A helical minibinder against a Bacteroidota HPt domain

The binder covered a largely helical surface of an HPt domain-containing protein from Bacteroidota, where exposed hydrophobic side chains lay among polar and charged ones. All structures and binding outcomes described here came from computation, and none was measured.

Target sequence: MEYTIFKPEYLLSISGGDREIMAEIAGIFGNQVPEFLTGMKNLLKEEKYPELGLLAHKAKGSVTVLGMDETAKMLKEFELLAKGGEQKERYEGFIAVFEADSARVMEEVNDYLGKNI

Starting binder, 79 residues: MRSLREFLEEFIEILFDYGERKIKDEETKRRIKEYYEKFVEAEKKGNYREAIKAILDIIGEMDDEVREEFLEDLEERRR

Structure prediction before any mutation:
Amino acid sequence: MEYTIFKPEYLLSISGGDREIMAEIAGIFGNQVPEFLTGMKNLLKEEKYPELGLLAHKAKGSVTVLGMDETAKMLKEFELLAKGGEQKERYEGFIAVFEADSARVMEEVNDYLGKNI
Amino acid sequence: MRSLREFLEEFIEILFDYGERKIKDEETKRRIKEYYEKFVEAEKKGNYREAIKAILDIIGEMDDEVREEFLEDLEERRR
Repeated sequence: MEYTIFKPEYLLSISGGDREIMAEIAGIFGNQVPEFLTGMKNLLKEEKYPELGLLAHKAKGSVTVLGMDETAKMLKEFELLAKGGEQKERYEGFIAVFEADSARVMEEVNDYLGKNI
Repeated sequence: MRSLREFLEEFIEILFDYGERKIKDEETKRRIKEYYEKFVEAEKKGNYREAIKAILDIIGEMDDEVREEFLEDLEERRR
């Protein structure tokens, strides 16, 4: 499988190359994604923009661990705009990109761990 | 190789030190301290999933610049 989003370097560094630790990190990320998405959608609906920006910041940290560089750049933009309450019409799009990238990276990470390193 | 427990203990100390030294926002530092305490509690119970989650939560609280610096340093050490 060709990896378009996942980059293993940080995952390897954090895990020390231990497959059990890598699998735990991947599983934790997989559990965080629904929480991030629900939280982002709720904060957007409630018009709590500074809080939405803080949640985007936390999501950015999580995607960075999996080397999702472009997703992290997108989330950084989302964070800054939300903290300022600017360009609100774009927020749903940012959340949708985060959702799509997260679904794809889980496929890539699971494939990576199944092939061993 | 060192045990999983030894690895996590060394890693969390480095990570927490980065957070304490580099982060200026007091609320962020307080949340990082809470996650560090969760790591200690999880490790006492042998709950390595929760210990790893605490590590990831600390990374998630770091400012962009601090997190990027830390991860780049970590990557270079691996090479």

Each design introduced one or more swaps into the baseline, the best binder up to that point, and was compared with it.

1. The first design combined R49V and E61D in helix 3 with D63Y in the following loop, and was predicted to destabilize the complex. Binder Arg49 had formed a salt bridge with target Glu24, which valine cannot make. The variant could not be placed reliably on the target, however, and no single swap could be blamed.

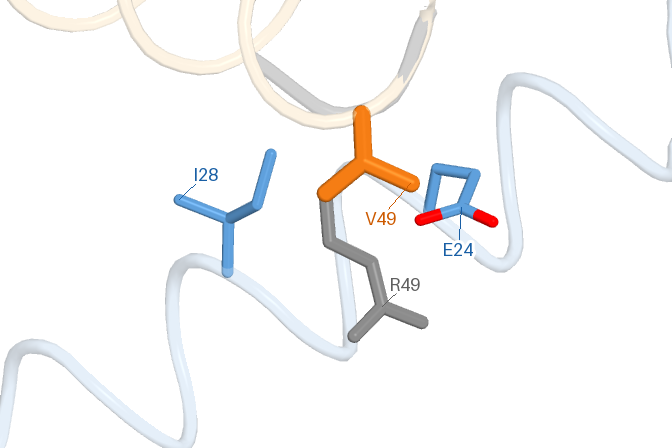
R49V, laid onto the earlier pose near target Glu24 and Ile28; close-ups show the old side chain gray, the new one orange and target residues blue. In every panel, a dashed line is a polar contact in that particular model; some don't hold up in repeat predictions, and the text doesn't count them.

2. E75V, in helix 4, was predicted to stabilize the complex and entered the baseline. The binder's glutamate had lain against target Glu9, like charge beside like. Valine packed against both Glu9 and Tyr10, while binder Glu72 gained a hydrogen bond to that tyrosine. Relief of repulsion and added nonpolar contact probably both helped.

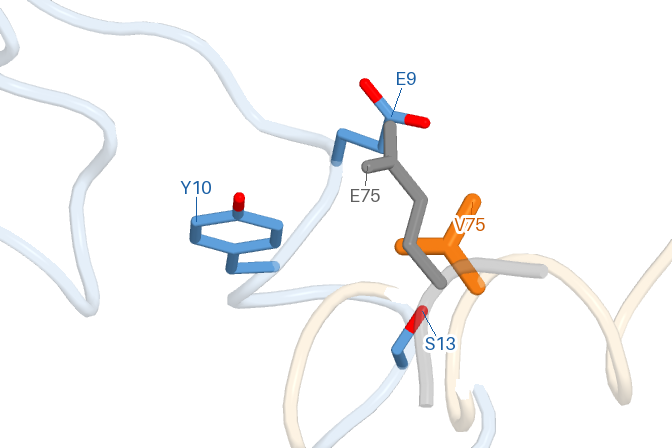
E75V with target Glu9, Tyr10 and Ser13.

3. Together, E61L in helix 3 and L71F and V75Q in helix 4 were predicted to destabilize the complex strongly. Leu61 made no lasting contact, and Phe71 retained leucine's partners, target Tyr10 and Ile14. Gln75 lost target Glu9, and binder Glu72 left Tyr10. Disruption around this tyrosine may have mattered, although the swaps were not separated.

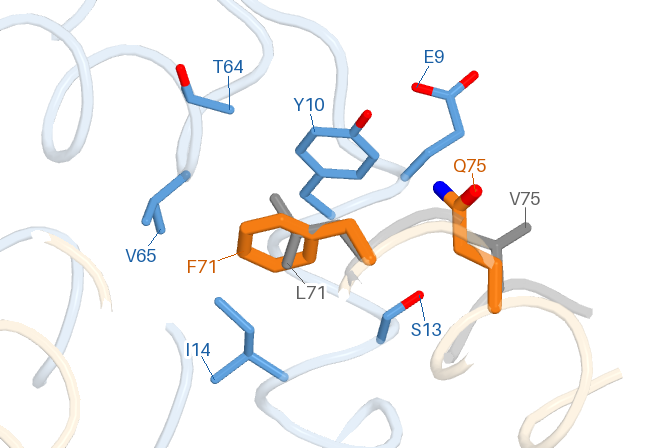
L71F and V75Q with target Glu9, Tyr10, Ser13 and Ile14.

4. Predicted destabilization followed G60Q in helix 3. Glycine had only grazed the target, whereas glutamine hydrogen-bonded to its Gln32 and Ser62. Meanwhile, binder Tyr48 and Ile52 lost their packing on target Glu24 and Ile28, respectively, which may have outweighed the new bonds.

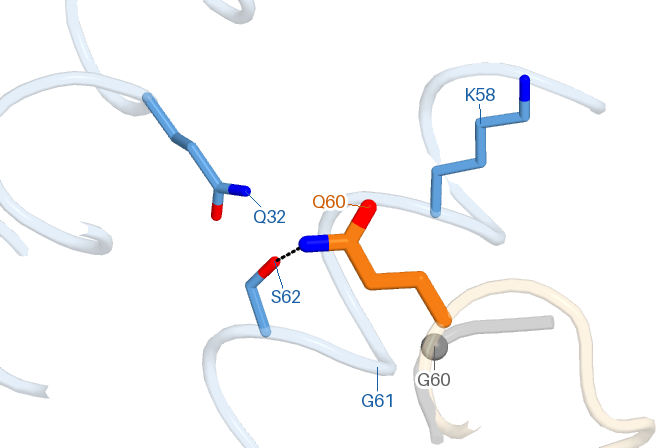
G60Q with target Gln32, Lys58, Gly61 and Ser62.

5. With I52V in helix 3, the model predicted a large loss of stability. Valine kept isoleucine's contacts with target Glu24 and Ile28 and added Ile25, so the contacts did not explain the result. The smaller side chain may have filled this hydrophobic patch less completely.

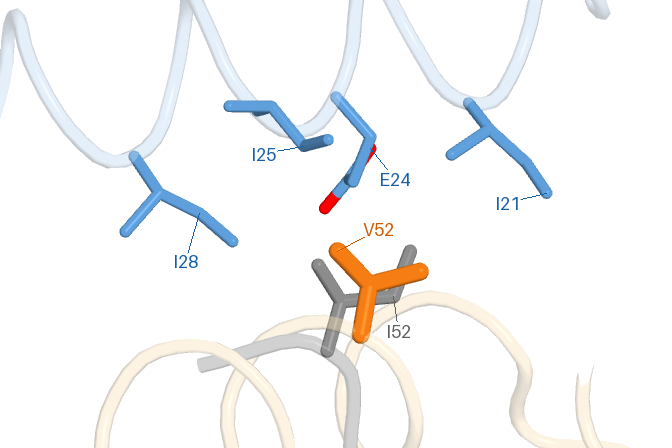
I52V with target Ile21, Glu24, Ile25 and Ile28.

6. The helix 4 swap R67L was predicted to destabilize the complex markedly. Arginine had packed against target Gly61, despite the nearby positive charge of Lys60. Leucine removed that repulsion but touched Thr64 instead, and helix 3 lost packing on target Glu24, Ile28 and Val65. Arginine's reach apparently mattered more than its charge penalty.

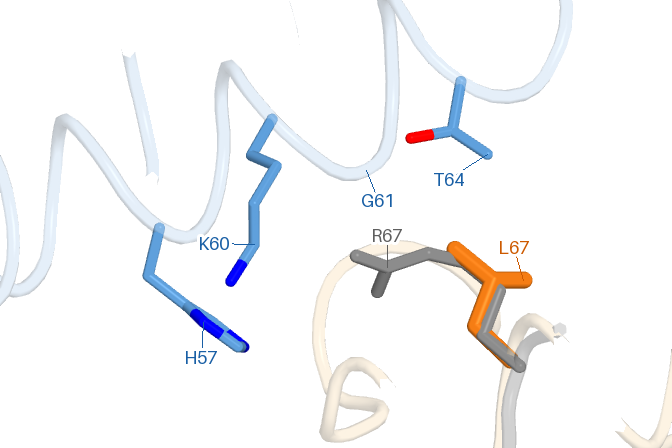
R67L with target Lys60, Gly61 and Thr64.

7. A design carrying R49Y in helix 3 and R67E and R78K in helix 4 was predicted to be far less stable in complex. The arginines had engaged target Glu24 and Ile28, Gly61, and Leu12 and Ser13, respectively. No dependable binding geometry emerged, so the individual effects remained unknown.

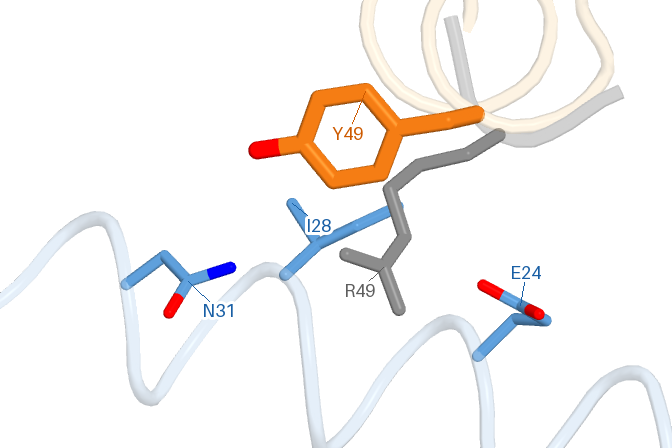
R49Y, laid onto the earlier pose near target Glu24, Ile28 and Asn31.

8. Combining L56A in helix 3, M62F in the loop and E72Y in helix 4 brought severe predicted destabilization. The variant's position on the target was uncertain. Binder Leu56 had covered target Ile25, Ile28 and Val65, a patch alanine would struggle to fill, and Glu72 had hydrogen-bonded to Tyr10. Either loss could have contributed.

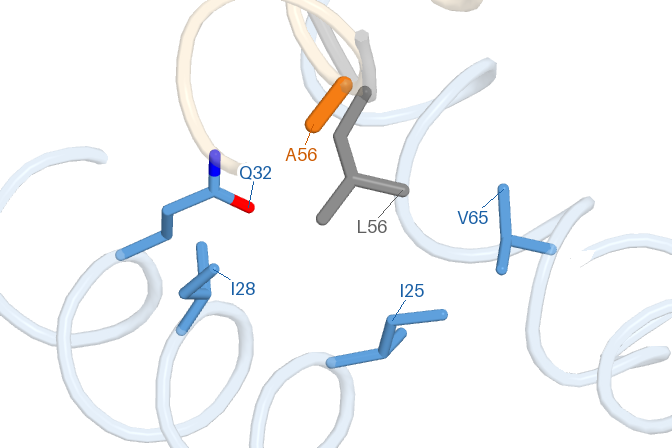
L56A, laid onto the earlier pose near target Ile25, Ile28 and Val65.

9. K38E in helix 2, G60Q in helix 3 and L74M in helix 4 were jointly predicted to stabilize the complex, and all joined the baseline. Gln60 again bonded to target Gln32 and Ser62, this time without the helix 3 losses of design 4. Position 38 stayed off the interface, and Met74 touched target Ser13 more lightly than leucine had. One or both companion swaps evidently tipped the balance, although their contacts did not show how.

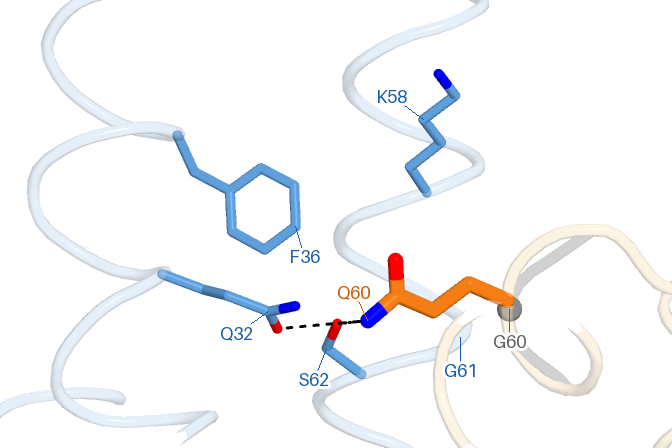
G60Q with target Gln32, Phe36 and Ser62.

10. I59W, in helix 3, was predicted to be strongly destabilizing. Isoleucine had only brushed target Ile14 and Val65; tryptophan packed against Gly61 and Val65 and hydrogen-bonded to the Gly61 backbone. Other binder residues lost contacts with target Glu24, Ile25 and Ile28, suggesting that the bulky ring unseated the helix.

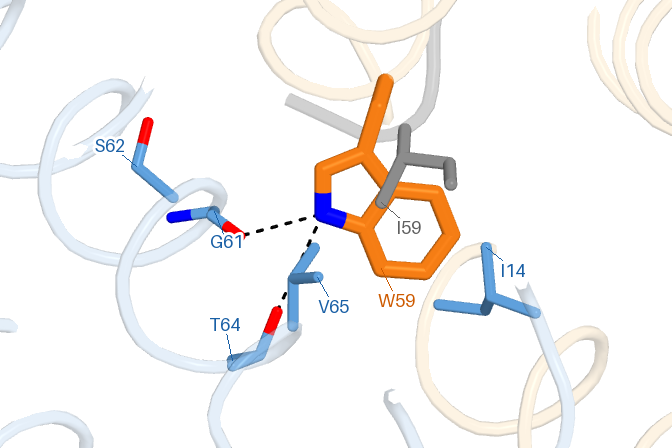
I59W with target Ile14, Gly61 and Val65.

11. Substantial destabilization was predicted for R67H in helix 4. Arginine had rested against target Gly61 and Thr64. Histidine kept Thr64 and hydrogen-bonded to Tyr10 but left Gly61, while binder Asp64 and Leu71 lost packing on target Lys60 and Ile14. As with leucine, a shorter side chain seemed unable to stand in for arginine.

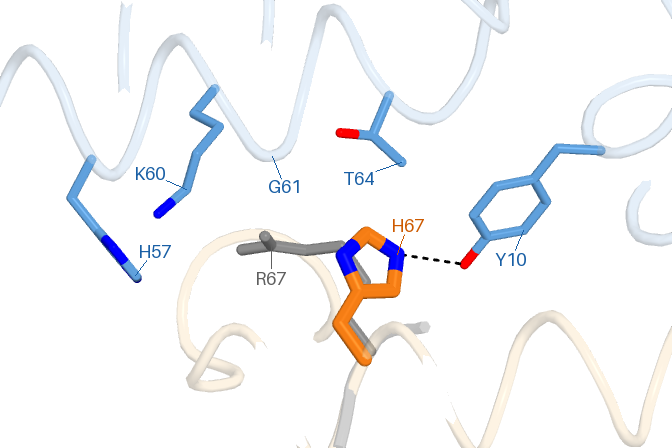
R67H with target Tyr10, Gly61 and Thr64.

12. The helix 4 swaps D64S, L71F and R78T were together predicted to destabilize the complex considerably. Ser64 replaced aspartate's salt bridges to target Lys60 and Lys76 with hydrogen bonding to Lys60 alone. Phe71 added target Thr64, Thr78 lost Leu12, and binder Glu72 no longer bonded to Tyr10. Lost charge pairing was a plausible cause, but was not isolated.

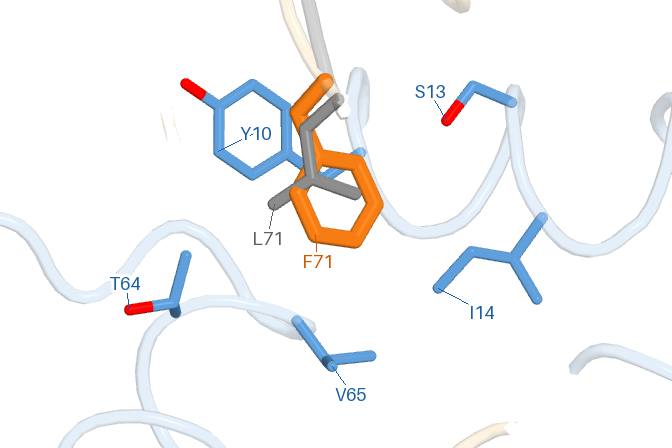
L71F with target Tyr10, Ile14 and Thr64.

13. On its own, the loop swap M62F left predicted stability essentially unchanged and was not retained. Both residues hydrogen-bonded to target His57 through the backbone, an interaction that needs no particular side chain. This swap was therefore an unlikely explanation for design 8.

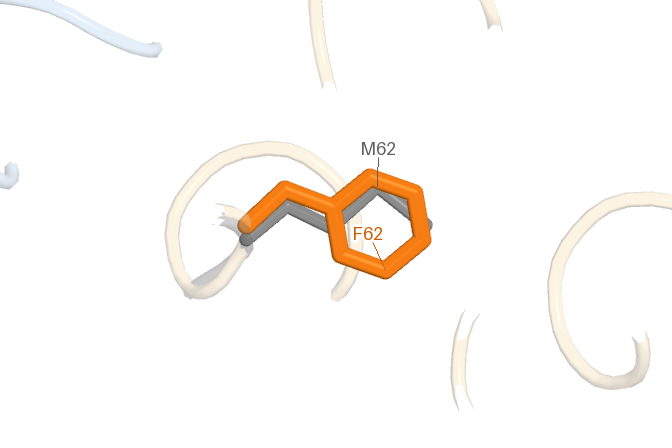
M62F, with no target residue near enough to be drawn.

14. L4I in helix 1, R49H in helix 3 and R79Q at the C-terminus were predicted to stabilize the complex, and passed into the baseline together. Ile4 kept target Ile21 and added Asp18. His49 exchanged the salt bridge with target Glu24 for a hydrogen bond and packed against Ile28, while position 79 remained clear of the target. Credit could not be divided, but the salt bridge appeared replaceable.

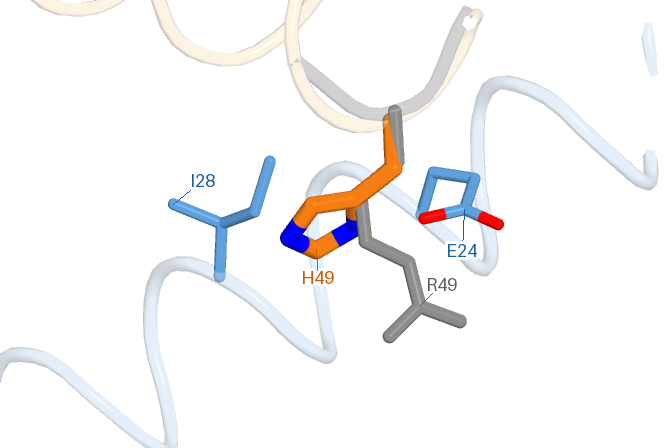
R49H with target Glu24 and Ile28.

15. The model predicted that F11L, in helix 1, would stabilize the complex, and the swap was carried forward. Leucine, like phenylalanine, packed against target Ile14. Binder Phe70 now reached Ile14 too, and Met74 settled against target Ser13, although helix 3 lost some packing. The smaller residue may have let helix 4 approach more closely.

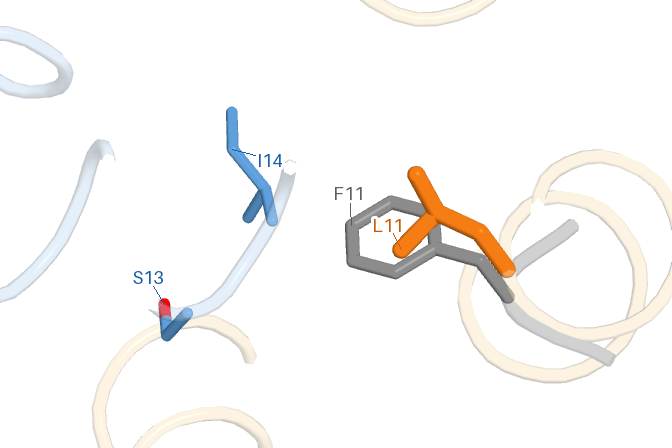
F11L with target Ser13 and Ile14.

16. R31T and K33R in helix 2, with R78S in helix 4, made no appreciable difference to predicted stability, and the baseline stood. The helix 2 positions lay off the interface. Ser78 gave up arginine's packing and hydrogen bond to the backbone of target Leu12, suggesting that these peripheral contacts contributed little.

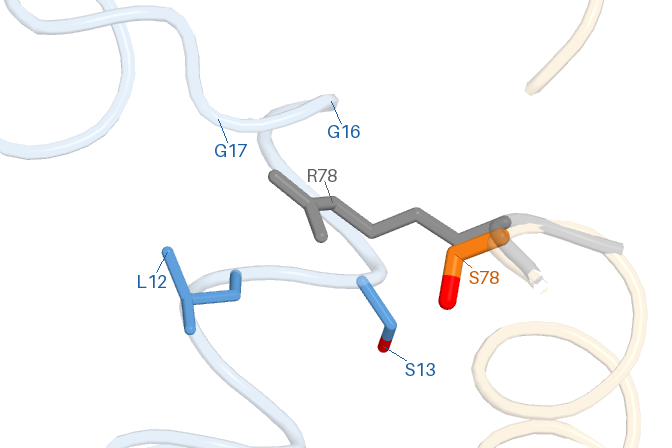
R78S with target Leu12, Ser13 and Gly16.

Design 15 was the best overall, carrying L4I, F11L, K38E, R49H, G60Q, L74M, E75V and R79Q. Its interface was modelled with confidence, and its complex was predicted to be far more stable than the starting one.

Final binder: MRSIREFLEELIEILFDYGERKIKDEETKRRIKEYYEEFVEAEKKGNYHEAIKAILDIIQEMDDEVREEFLEDMVERRQ

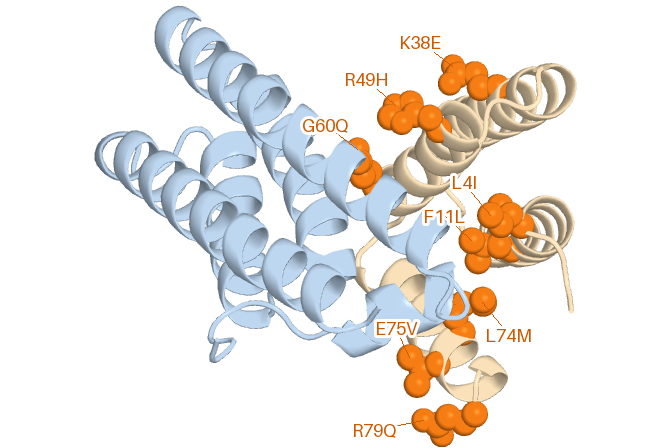
The final complex, with the target pale blue, the binder pale orange and side chains differing from the start as orange spheres.

The predictions favored well-fitted hydrophobic side chains over the target's isoleucines: binder Ile4, Phe7, Leu11 and Phe70 around Ile14 and Ile21, and Ile52 and Leu56 over Ile21, Ile25 and Ile28. Beside target Glu9 and Tyr10, they favored uncharged valine at position 75, accompanied by Leu71 and a hydrogen bond from Glu72. The preferred polar arrangement placed binder His49 at target Glu24, Asp64 at Lys60 and Lys76, and the long Arg67 across Gly61 and Thr64. Binder Gln60, bonding to target Gln32 and Ser62, helped only as part of a combination.

The predictions argued against shrinking binder position 52, placing a bulky ring at 59, shortening 67 or leaving an acid at 75. More tentatively, combined swaps cautioned against alanine at 56, serine at 64 and phenylalanine at 71. New hydrogen bonds did not improve predicted stability when packing elsewhere was sacrificed.